# Aromatic and Polar Contacts at the Surface of a T9SS Sorting Domain

## The chemical problem of the site

The target is the T9SS type A sorting domain-containing protein from an Aequorivita species, possibly a single domain of it. Domains of this family direct proteins to export through the bacterial type IX secretion system.

Target sequence: DCSLGTNDINEKLFSIYPNPVNEVLVLNGTKNIGKLKTQIYSTEGKILNTQHIDFNNQTSIDVSNLSSGIYFLKIGDESGRVEVKKFVKQ

The binder is a minibinder of 92 residues.

Starting binder sequence: DLQTYTLTFSIKRKNGEIVKALFFVFLDGKDISDKIKSSSDDYSITIDGEVFSFAEPDKETGTYTLTVFIFAEDENGDIHFFKFDYRIRKKQ

Modelled complex:
């Protein structure tokens, strides 16, 4: 991997779909990533949801209770890597 | 032909220096992040002025709204969130 030190926030290890999303957001990635911590942020910076996931290569995140709008999904792994994705809730 | 705009953000942290920044940029609510060039080292974004060719300014104010969201990682690995709103008036 082309990373600087131990934190590699610029790596694109995950994808999300569908986007826009109605009820269930699928988080897709490579095998054997391990445990993840996900957080959903509002555009005001509030953390609306925190989940701890034993990730293999795919998981589903229920977003049916979110109002329509723009949100950010922060994905952190055990090594301290962080990835942030933008999604639109319908 | 078209102007390029560079915005530099002062992001101060009491707990450590910011080592990386991720930018999400919107013009009047439309995501234009794929039309910007960003630099984590300089805490800046550069916007090609052509993005304003696809937008109409607000009829009442004559302005566009540019919103920048920043996720900034400090040297301790903690993530900080910033939101900046800019009103832009295009000169004739």
């Amino acid at each position: 991997d082309c990373s600087l030190g131990t934190n590699d926030i610029n790596e694109k290890l995950f994808s999300i779909y569908p986007n826009p999303v109605n009820e269930v957001l699928v988080l897709n990635g490579t095998k054997n990533i391990g445990k993840l911590k996900t957080q959903i942020y509002s555009t005001e910076g509030k953390i609306l949801n925190t989940q701890h996931i034993d990730f293999n290569n795919q998981t589903s995140i229920d977003v049916s209770n979110l109002s329509s709008g723009i949100y950010f999904l922060k994905i952190g792994d055990e090594s301290g890597r962080v990835e942030v994705k933008k999604f639109v809730k319908q | 032909d078209l102007q390029t705009y560079t915005l530099t953000f002062s992001i101060k942290r009491k707990n450590g220096e910011i080592v990386k920044a991720l930018f999400f940029v919107f013009l009047d609510g439309k995501d234009i992040s794929d039309k910007i060039k960003s630099s984590s080292d300089d805490y800046s974004i550069t916007i090609d002025g052509e993005v304003f060719s696809f937008a109409e300014p607000d009829k009442e104010t004559g302005t566009y709204t540019l919103t920048v969201f920043i996720f900034a990682e400090d040297e301790n690995g903690d993530i900080h969130f910033f939101k900046f709103d800019y009103r832009i008036r295009k000169k004739q």

The site is mixed in character. Target residues Tyr41, Ile70, Phe72, Val82 and Val84 offer greasy surface, but Lys74, Lys86 and Glu44 set charge among them. A binder must cover the former without stranding the latter. The starting design lays Phe24, Phe26, Phe69, Phe71 and Phe81 over this surface, and pairs its Asp31 with target Lys86 and its Lys83 with target Glu44. Structures and outcomes alike are computed, the outcomes from the modelled interfaces; none is measured.

## The aromatic face around Phe72

The first candidate carries Phe26→Ile/Gly29→Asn/Phe69→Asn. In the starting design, Phe26 packs against target Ile70 and Lys86, Phe69 against Thr43 and Phe72, and Gly29 has no steady contact. The candidate ranks far worse, and the starting design remains the current lead. The model finds no reliable placement for the variant. Loss of two aromatic rings, one to a polar side chain, probably contributes, but the three effects cannot be separated.

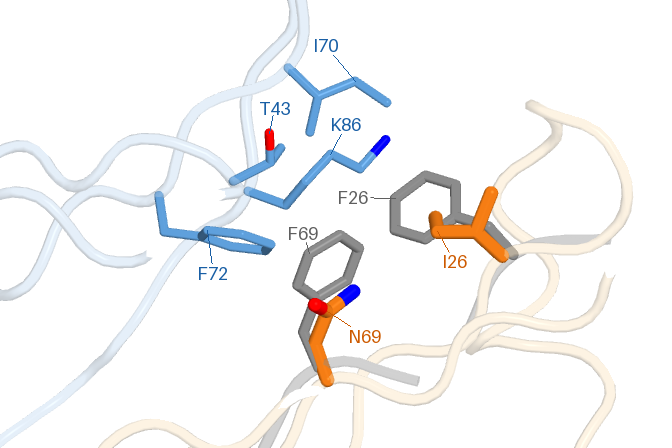
Phe26→Ile and Phe69→Asn, laid onto the earlier design's pose, near target Thr43, Ile70, Phe72 and Lys86; old side chains are gray, new ones orange and target residues blue. These views use one predicted model apiece and draw its polar contacts as dashes; the description keeps to bonds found in a majority of the models.

The next candidate tests Phe71→Ile/Ile79→Leu/Phe81→Leu. Phe71 covers target Tyr41, Phe72 and Val84; Ile79 lies on Lys74 and Val82; Phe81 meets Thr43, Glu44, Gly45 and Phe72. Predicted affinity falls sharply, so the lead stands. No trustworthy pose emerges. The replacements are all greasy, which suggests that hydrophobicity without aromatic rings is not enough here, though the blame remains shared.

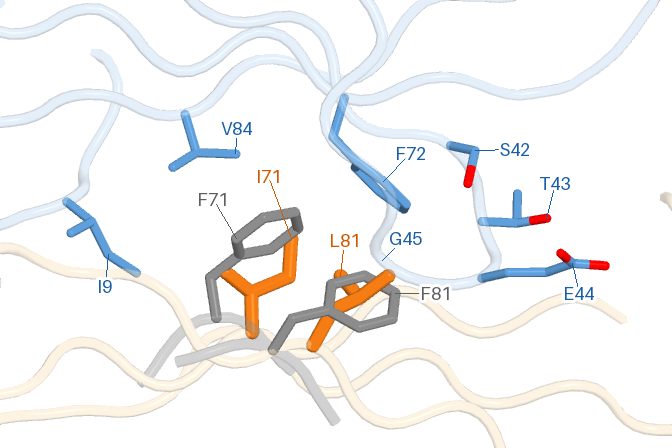
Phe71→Ile and Phe81→Leu beside target residues including Thr43, Glu44, Phe72 and Val84.

Leu22→Tyr/Phe24→Gln/Asp31→Glu follows. Leu22 packs on target Ile9 and Val84, Phe24 on Phe72, Val84 and Lys86, and Asp31 forms a salt bridge with Lys86. This candidate, too, ranks far worse and is set aside. Its binding mode cannot be predicted with confidence. Asp31→Glu keeps the negative charge, so polar Gln24 on a greasy patch is a likelier source of trouble, but the combination leaves this unproven.

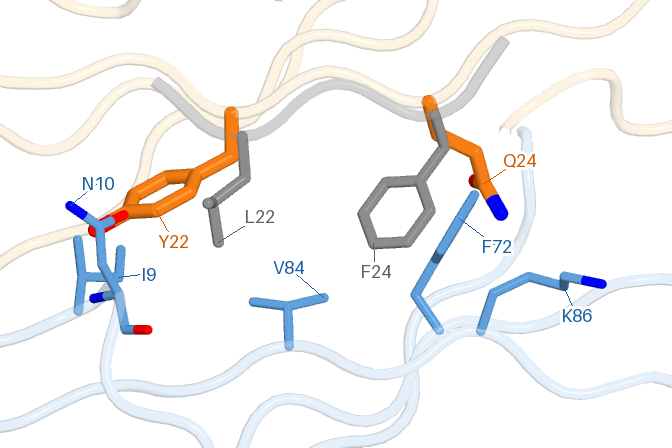
Leu22→Tyr and Phe24→Gln, laid onto the earlier design's pose, near target Ile9, Asn10, Phe72, Val84 and Lys86.

Another candidate combines Lys20→Asn/Phe24→Met/Glu73→Val. Lys20 only grazes target Ile9 and Asn10, Phe24 holds the contacts just described, and Glu73 has no steady partner. Predicted affinity drops by a large margin; the lead is unchanged. Again the complex has no dependable model. Phe24 has the most contact to lose, and flexible Met may replace its ring poorly, although the other two substitutions could also matter.

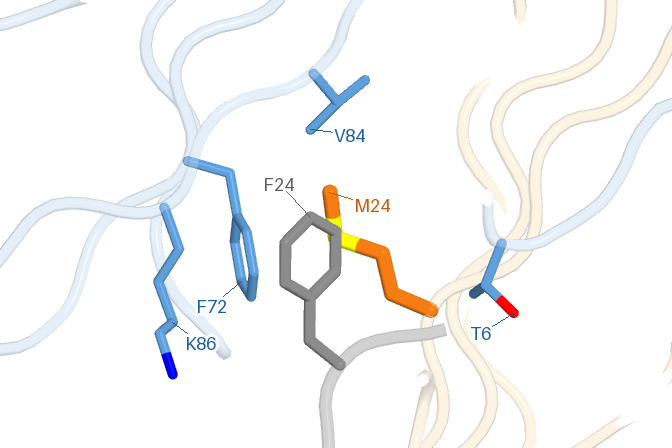
Phe24→Met near target Thr6, Phe72, Val84 and Lys86.

Phe81→Lys is made alone. The phenylalanine touches target Thr43, Glu44, Gly45 and Phe72, and a lysine might be expected to enjoy the nearby Glu44. The candidate ranks far worse, and the lead is kept. The modelled pose is unreliable. The likely reading is that a favorable charge near Glu44 does not repay the loss of aromatic surface.

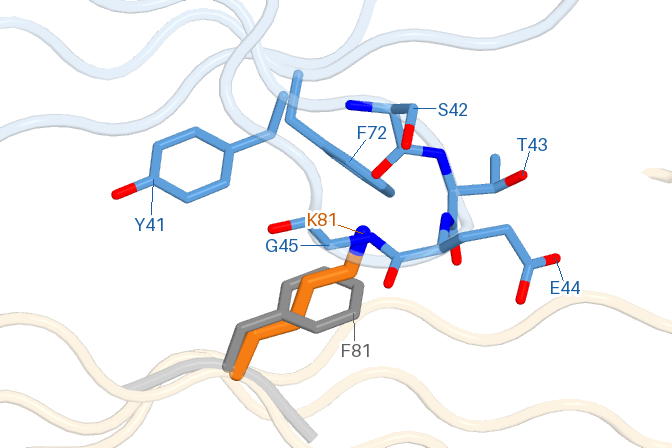
Phe81→Lys, laid onto the earlier design's pose, among target residues including Tyr41, Thr43, Glu44 and Phe72.

## Strand 2 and the target's first residues

Phe23→Leu changes a strand 2 residue that has no steady contact with the target. Predicted affinity rises, and this candidate becomes the current lead. Leu23 now packs on target Leu4 and Gly5, and its backbone hydrogen-bonds to that of Gly5. The backbones of Val19 and Ala21 gain bonds too, Val19 with the backbone of Ser3 and Ala21 with those of both Ser3 and Gly5. A smaller, aliphatic side chain probably fits better beside Leu4.

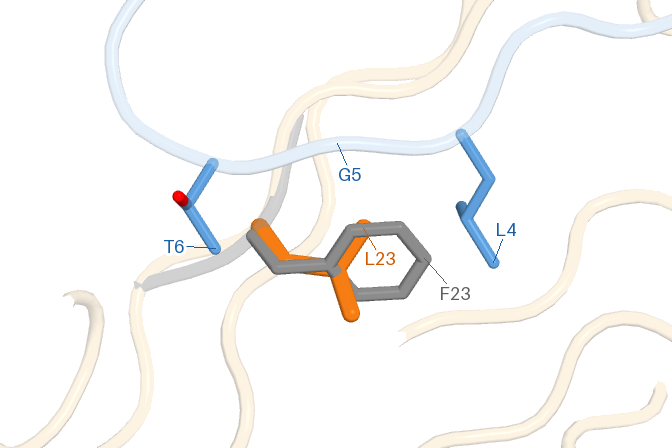
Phe23→Leu near target Leu4, Gly5 and Thr6.

Val19→Ile/Tyr43→Ser/Tyr86→Leu comes next. Val19 bonds through its backbone to that of target Ser3, Tyr43 packs on Cys2, and Tyr86 touches nothing steadily. The candidate ranks worse, so the lead stays as it was, with Leu23 in place. Ile19 only brushes Ser3, Ser43 shifts to Leu4, and Leu86 remains without contact. Binder Ile11 gains Leu4, but Ser38 loses it, and the Ser40 side chain loses its hydrogen bonds to the backbones of Cys2 and Leu4. Removing the large Tyr43 side chain may loosen this edge, though the substitutions act together.

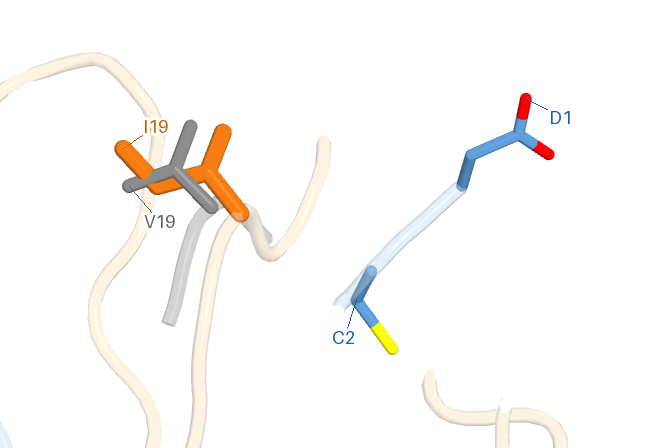
Val19→Ile near target Asp1 and Cys2.

## Phe26, Phe69 and Phe81

Phe26→Met is tested by itself, at the residue that packs on target Ile70 and Lys86. Predicted affinity falls, and the lead holds its place. Met26 makes only slight contact with the same two residues. Without the ring, the side chain seems to cover Ile70 and the greasy part of Lys86 less well.

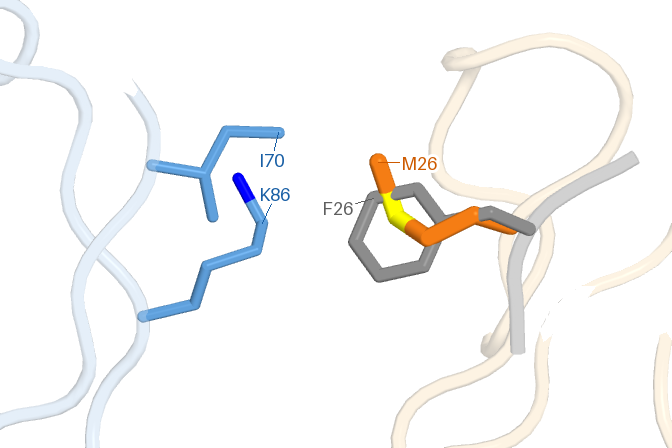
Phe26→Met near target Ile70 and Lys86.

Phe69→Met/Glu73→Asp/Phe81→Met changes three strand residues. Phe69 packs on target Thr43 and Phe72, Phe81 on Glu44, Gly45 and Phe72, and Glu73 has no steady contact. This candidate ranks far worse and is not carried forward. It yields no convincing pose. Glu73→Asp preserves charge, so the loss of two rings is the more plausible cause, without showing which matters more.

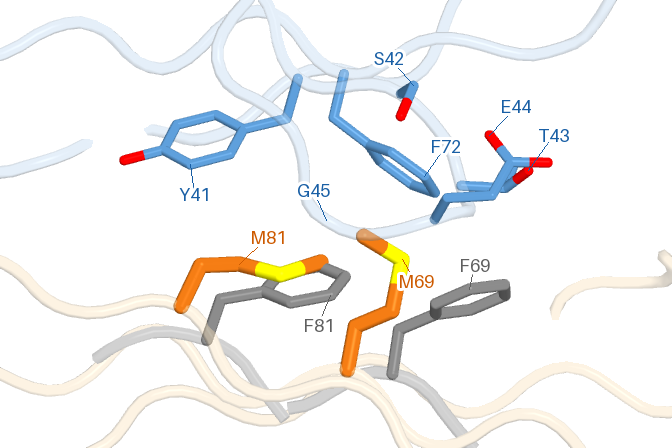
Phe69→Met and Phe81→Met among target residues including Tyr41, Thr43, Glu44 and Phe72.

## Strand 3 and the Gly80 edge

Ser38→Ala/Glu73→Gln/Ile79→Val spans three strands. Ser38 packs on target Leu4 and its side chain hydrogen-bonds to that residue's backbone; Glu73 has no steady partner; Ile79 packs on Lys74 and Val82. The candidate ranks better and becomes the current lead. Ala38 still packs on Leu4, Val79 retains both contacts, and the Gln73 side chain bonds to the backbone of Gly80. Elsewhere, Leu22 gains target Glu83 but loses Thr6, and Phe81 loses Phe72. The neutral, polar Gln73 may account for part of the rise, but nothing here isolates it.

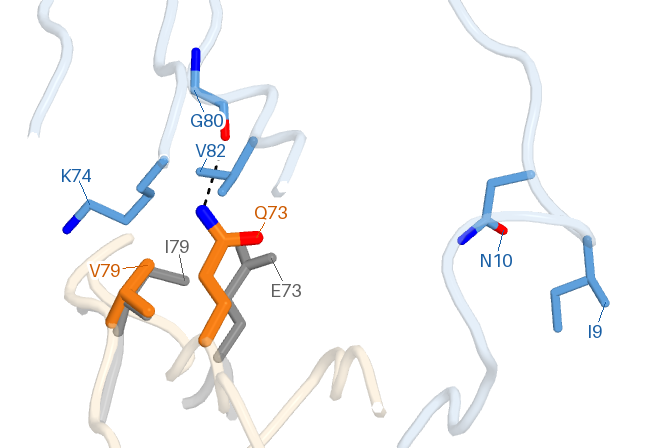
Glu73→Gln and Ile79→Val near target residues including Lys74, Gly80 and Val82.

Lys37→Arg/Ser39→Thr/Ser44→Arg is built on that lead. Lys37 makes no steady contact, while Ser39 and Ser44 each just reach target Leu4. Predicted affinity rises again, and all three substitutions are carried forward. Yet Arg37 and Arg44 have no steady contacts, Thr39 still only grazes Leu4, and Leu22 loses Glu83. The contacts do not explain the gain.

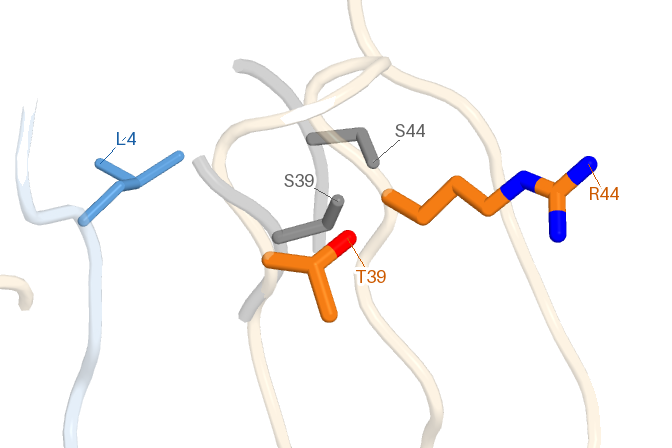
Ser39→Thr and Ser44→Arg near target Leu4.

The next set is Phe24→Met/Ile36→Ser/Phe81→Ala. Phe24 packs on target Phe72, Val84 and Lys86, Ile36 on Thr6, and Phe81 on Tyr41, Glu44 and Gly45. The candidate ranks far worse, leaving the lead as it was. No pose can be trusted. All three substitutions reduce greasy or aromatic surface, which probably weakens the interface jointly.

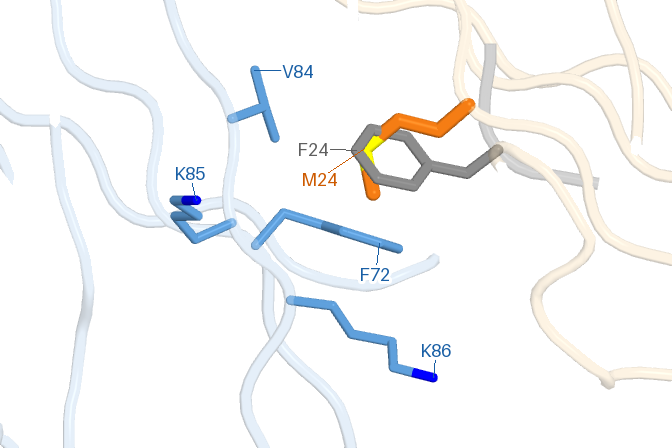
Phe24→Met near target Phe72, Val84, Lys85 and Lys86.

Thr39→Gly is a single substitution at a residue that lightly touches target Leu4. It ranks worse, and Thr39 is retained. Gly39 keeps the same light touch, so contacts alone do not explain the fall. Glycine's greater flexibility may suit a strand less well.

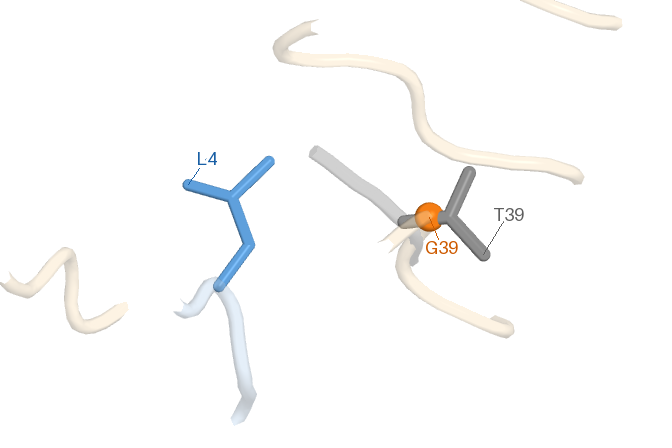
Thr39→Gly near target Leu4.

## Phe24 and the flanks of strand 2

Phe24→Ala removes the ring over target Phe72, Val84 and Lys86 and changes nothing else. Predicted affinity falls steeply, and the lead survives intact. The model no longer places the binder with confidence. Alanine is probably too small to fill the space left by the ring.

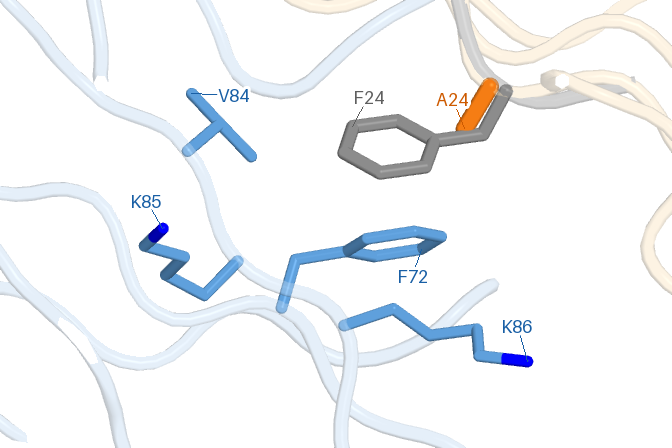
Phe24→Ala near target Phe72, Val84, Lys85 and Lys86.

Ala21→Leu/Ala38→Glu/Gln73→Trp follows. Ala21 bonds through its backbone to the backbones of target Ser3 and Gly5, Ala38 grazes Leu4 and Gly5, and the Gln73 side chain bonds to the Gly80 backbone. The candidate ranks far worse and is dropped. There are new contacts: Leu21 and Glu38 pack on Leu4, the Glu38 side chain bonds to the Gly5 backbone, and Trp73 packs on Val82. But the listed bonds of Ala21 and Gln73 vanish, as do Val19's backbone bond to Ser3, Ile18's contact with Cys2 and Phe81's with Tyr41. Added bulk may disturb the backbone pairing, though no single substitution can be blamed.

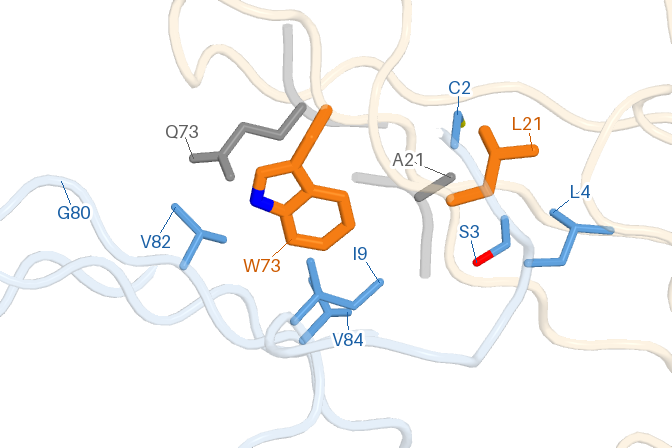
Ala21→Leu and Gln73→Trp near target residues including Ser3, Leu4, Gly80 and Val82.

Lys20→Gln/Phe26→Met/Gln73→Leu is another combination. Lys20 lightly touches target Cys2, Ser3, Asn10 and Val82, Phe26 packs on Ile70 and Lys86, and the Gln73 side chain bonds to the Gly80 backbone. Predicted affinity falls by a large margin, and the lead does not change. Gln20 grazes only Cys2 and Ile9, Met26 keeps Ile70 but loses Lys86, and Leu73 has no steady contact. Leucine cannot form the side-chain hydrogen bond that glutamine makes, a probable part of a shared loss.

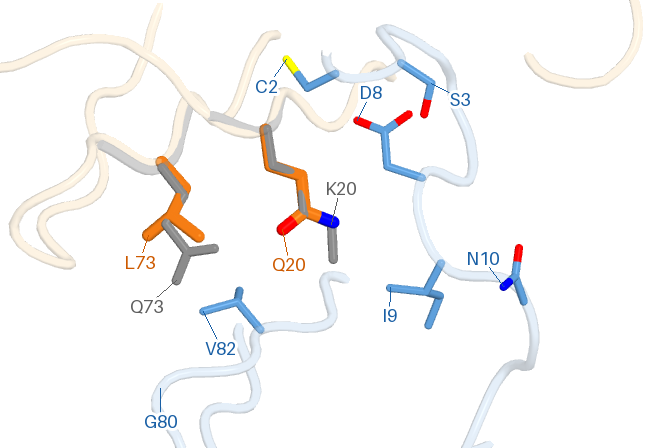
Lys20→Gln and Gln73→Leu near target residues including Cys2, Ile9, Asn10 and Gly80.

Val19→Ile returns on its own, at the residue whose backbone bonds to that of target Ser3. The candidate ranks about level with the lead, which is kept. Ile19 preserves the bond. The two side chains are both aliphatic and similar in size, which probably explains the small effect.

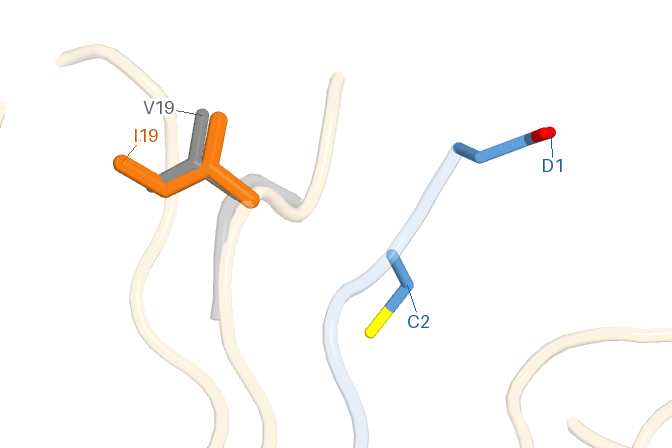
Val19→Ile near target Asp1 and Cys2.

The overall best is therefore the lead established by Lys37→Arg/Ser39→Thr/Ser44→Arg, which also carries Phe23→Leu and Ser38→Ala/Glu73→Gln/Ile79→Val. Its predicted rank is far better than that of the starting design.

Best binder sequence: DLQTYTLTFSIKRKNGEIVKALLFVFLDGKDISDKIRATSDDYRITIDGEVFSFAEPDKETGTYTLTVFIFAQDENGDVHFFKFDYRIRKKQ

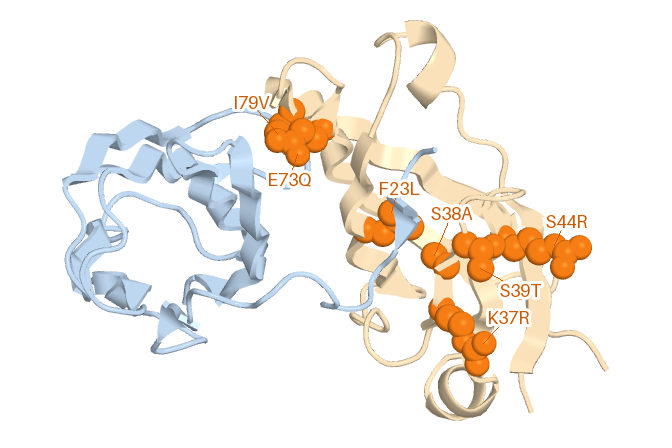
The whole final complex, with the target pale blue, the binder pale orange and the side chains that differ from the start as orange spheres.

## What this target wants from a binder

The predictions favor aromatic side chains over the target's greasy, lysine-edged face. The evidence is clearest for binder Phe24, Phe26 and Phe81, where single substitutions to Ala, Met and Lys respectively are all unfavorable, with the mildest loss at Phe26. Phe69 and Phe71 look similar, but they change only in combinations.

Along target residues Ser3 to Gly5, the predictions favor strand 2 backbone hydrogen bonds, with a fitting aliphatic residue at position 23. Leu23 is better than Phe there, and position 19 accepts Val or Ile. Keeping Ala21 small seems prudent, though Leu21 is tested only in company. Position 39 favors Thr over Gly.

At position 73, Gln can reach the Gly80 backbone, and both sets that replace it rank far worse, always alongside other changes. Val79 is compatible with Lys74 and Val82. Asp31 and Lys83 offer charges that match target Lys86 and Glu44, but neither pairing is tested alone. What the predictions advise against most clearly is trading the central rings for small, flexible or charged side chains, even where a nearby opposite charge makes the trade look attractive.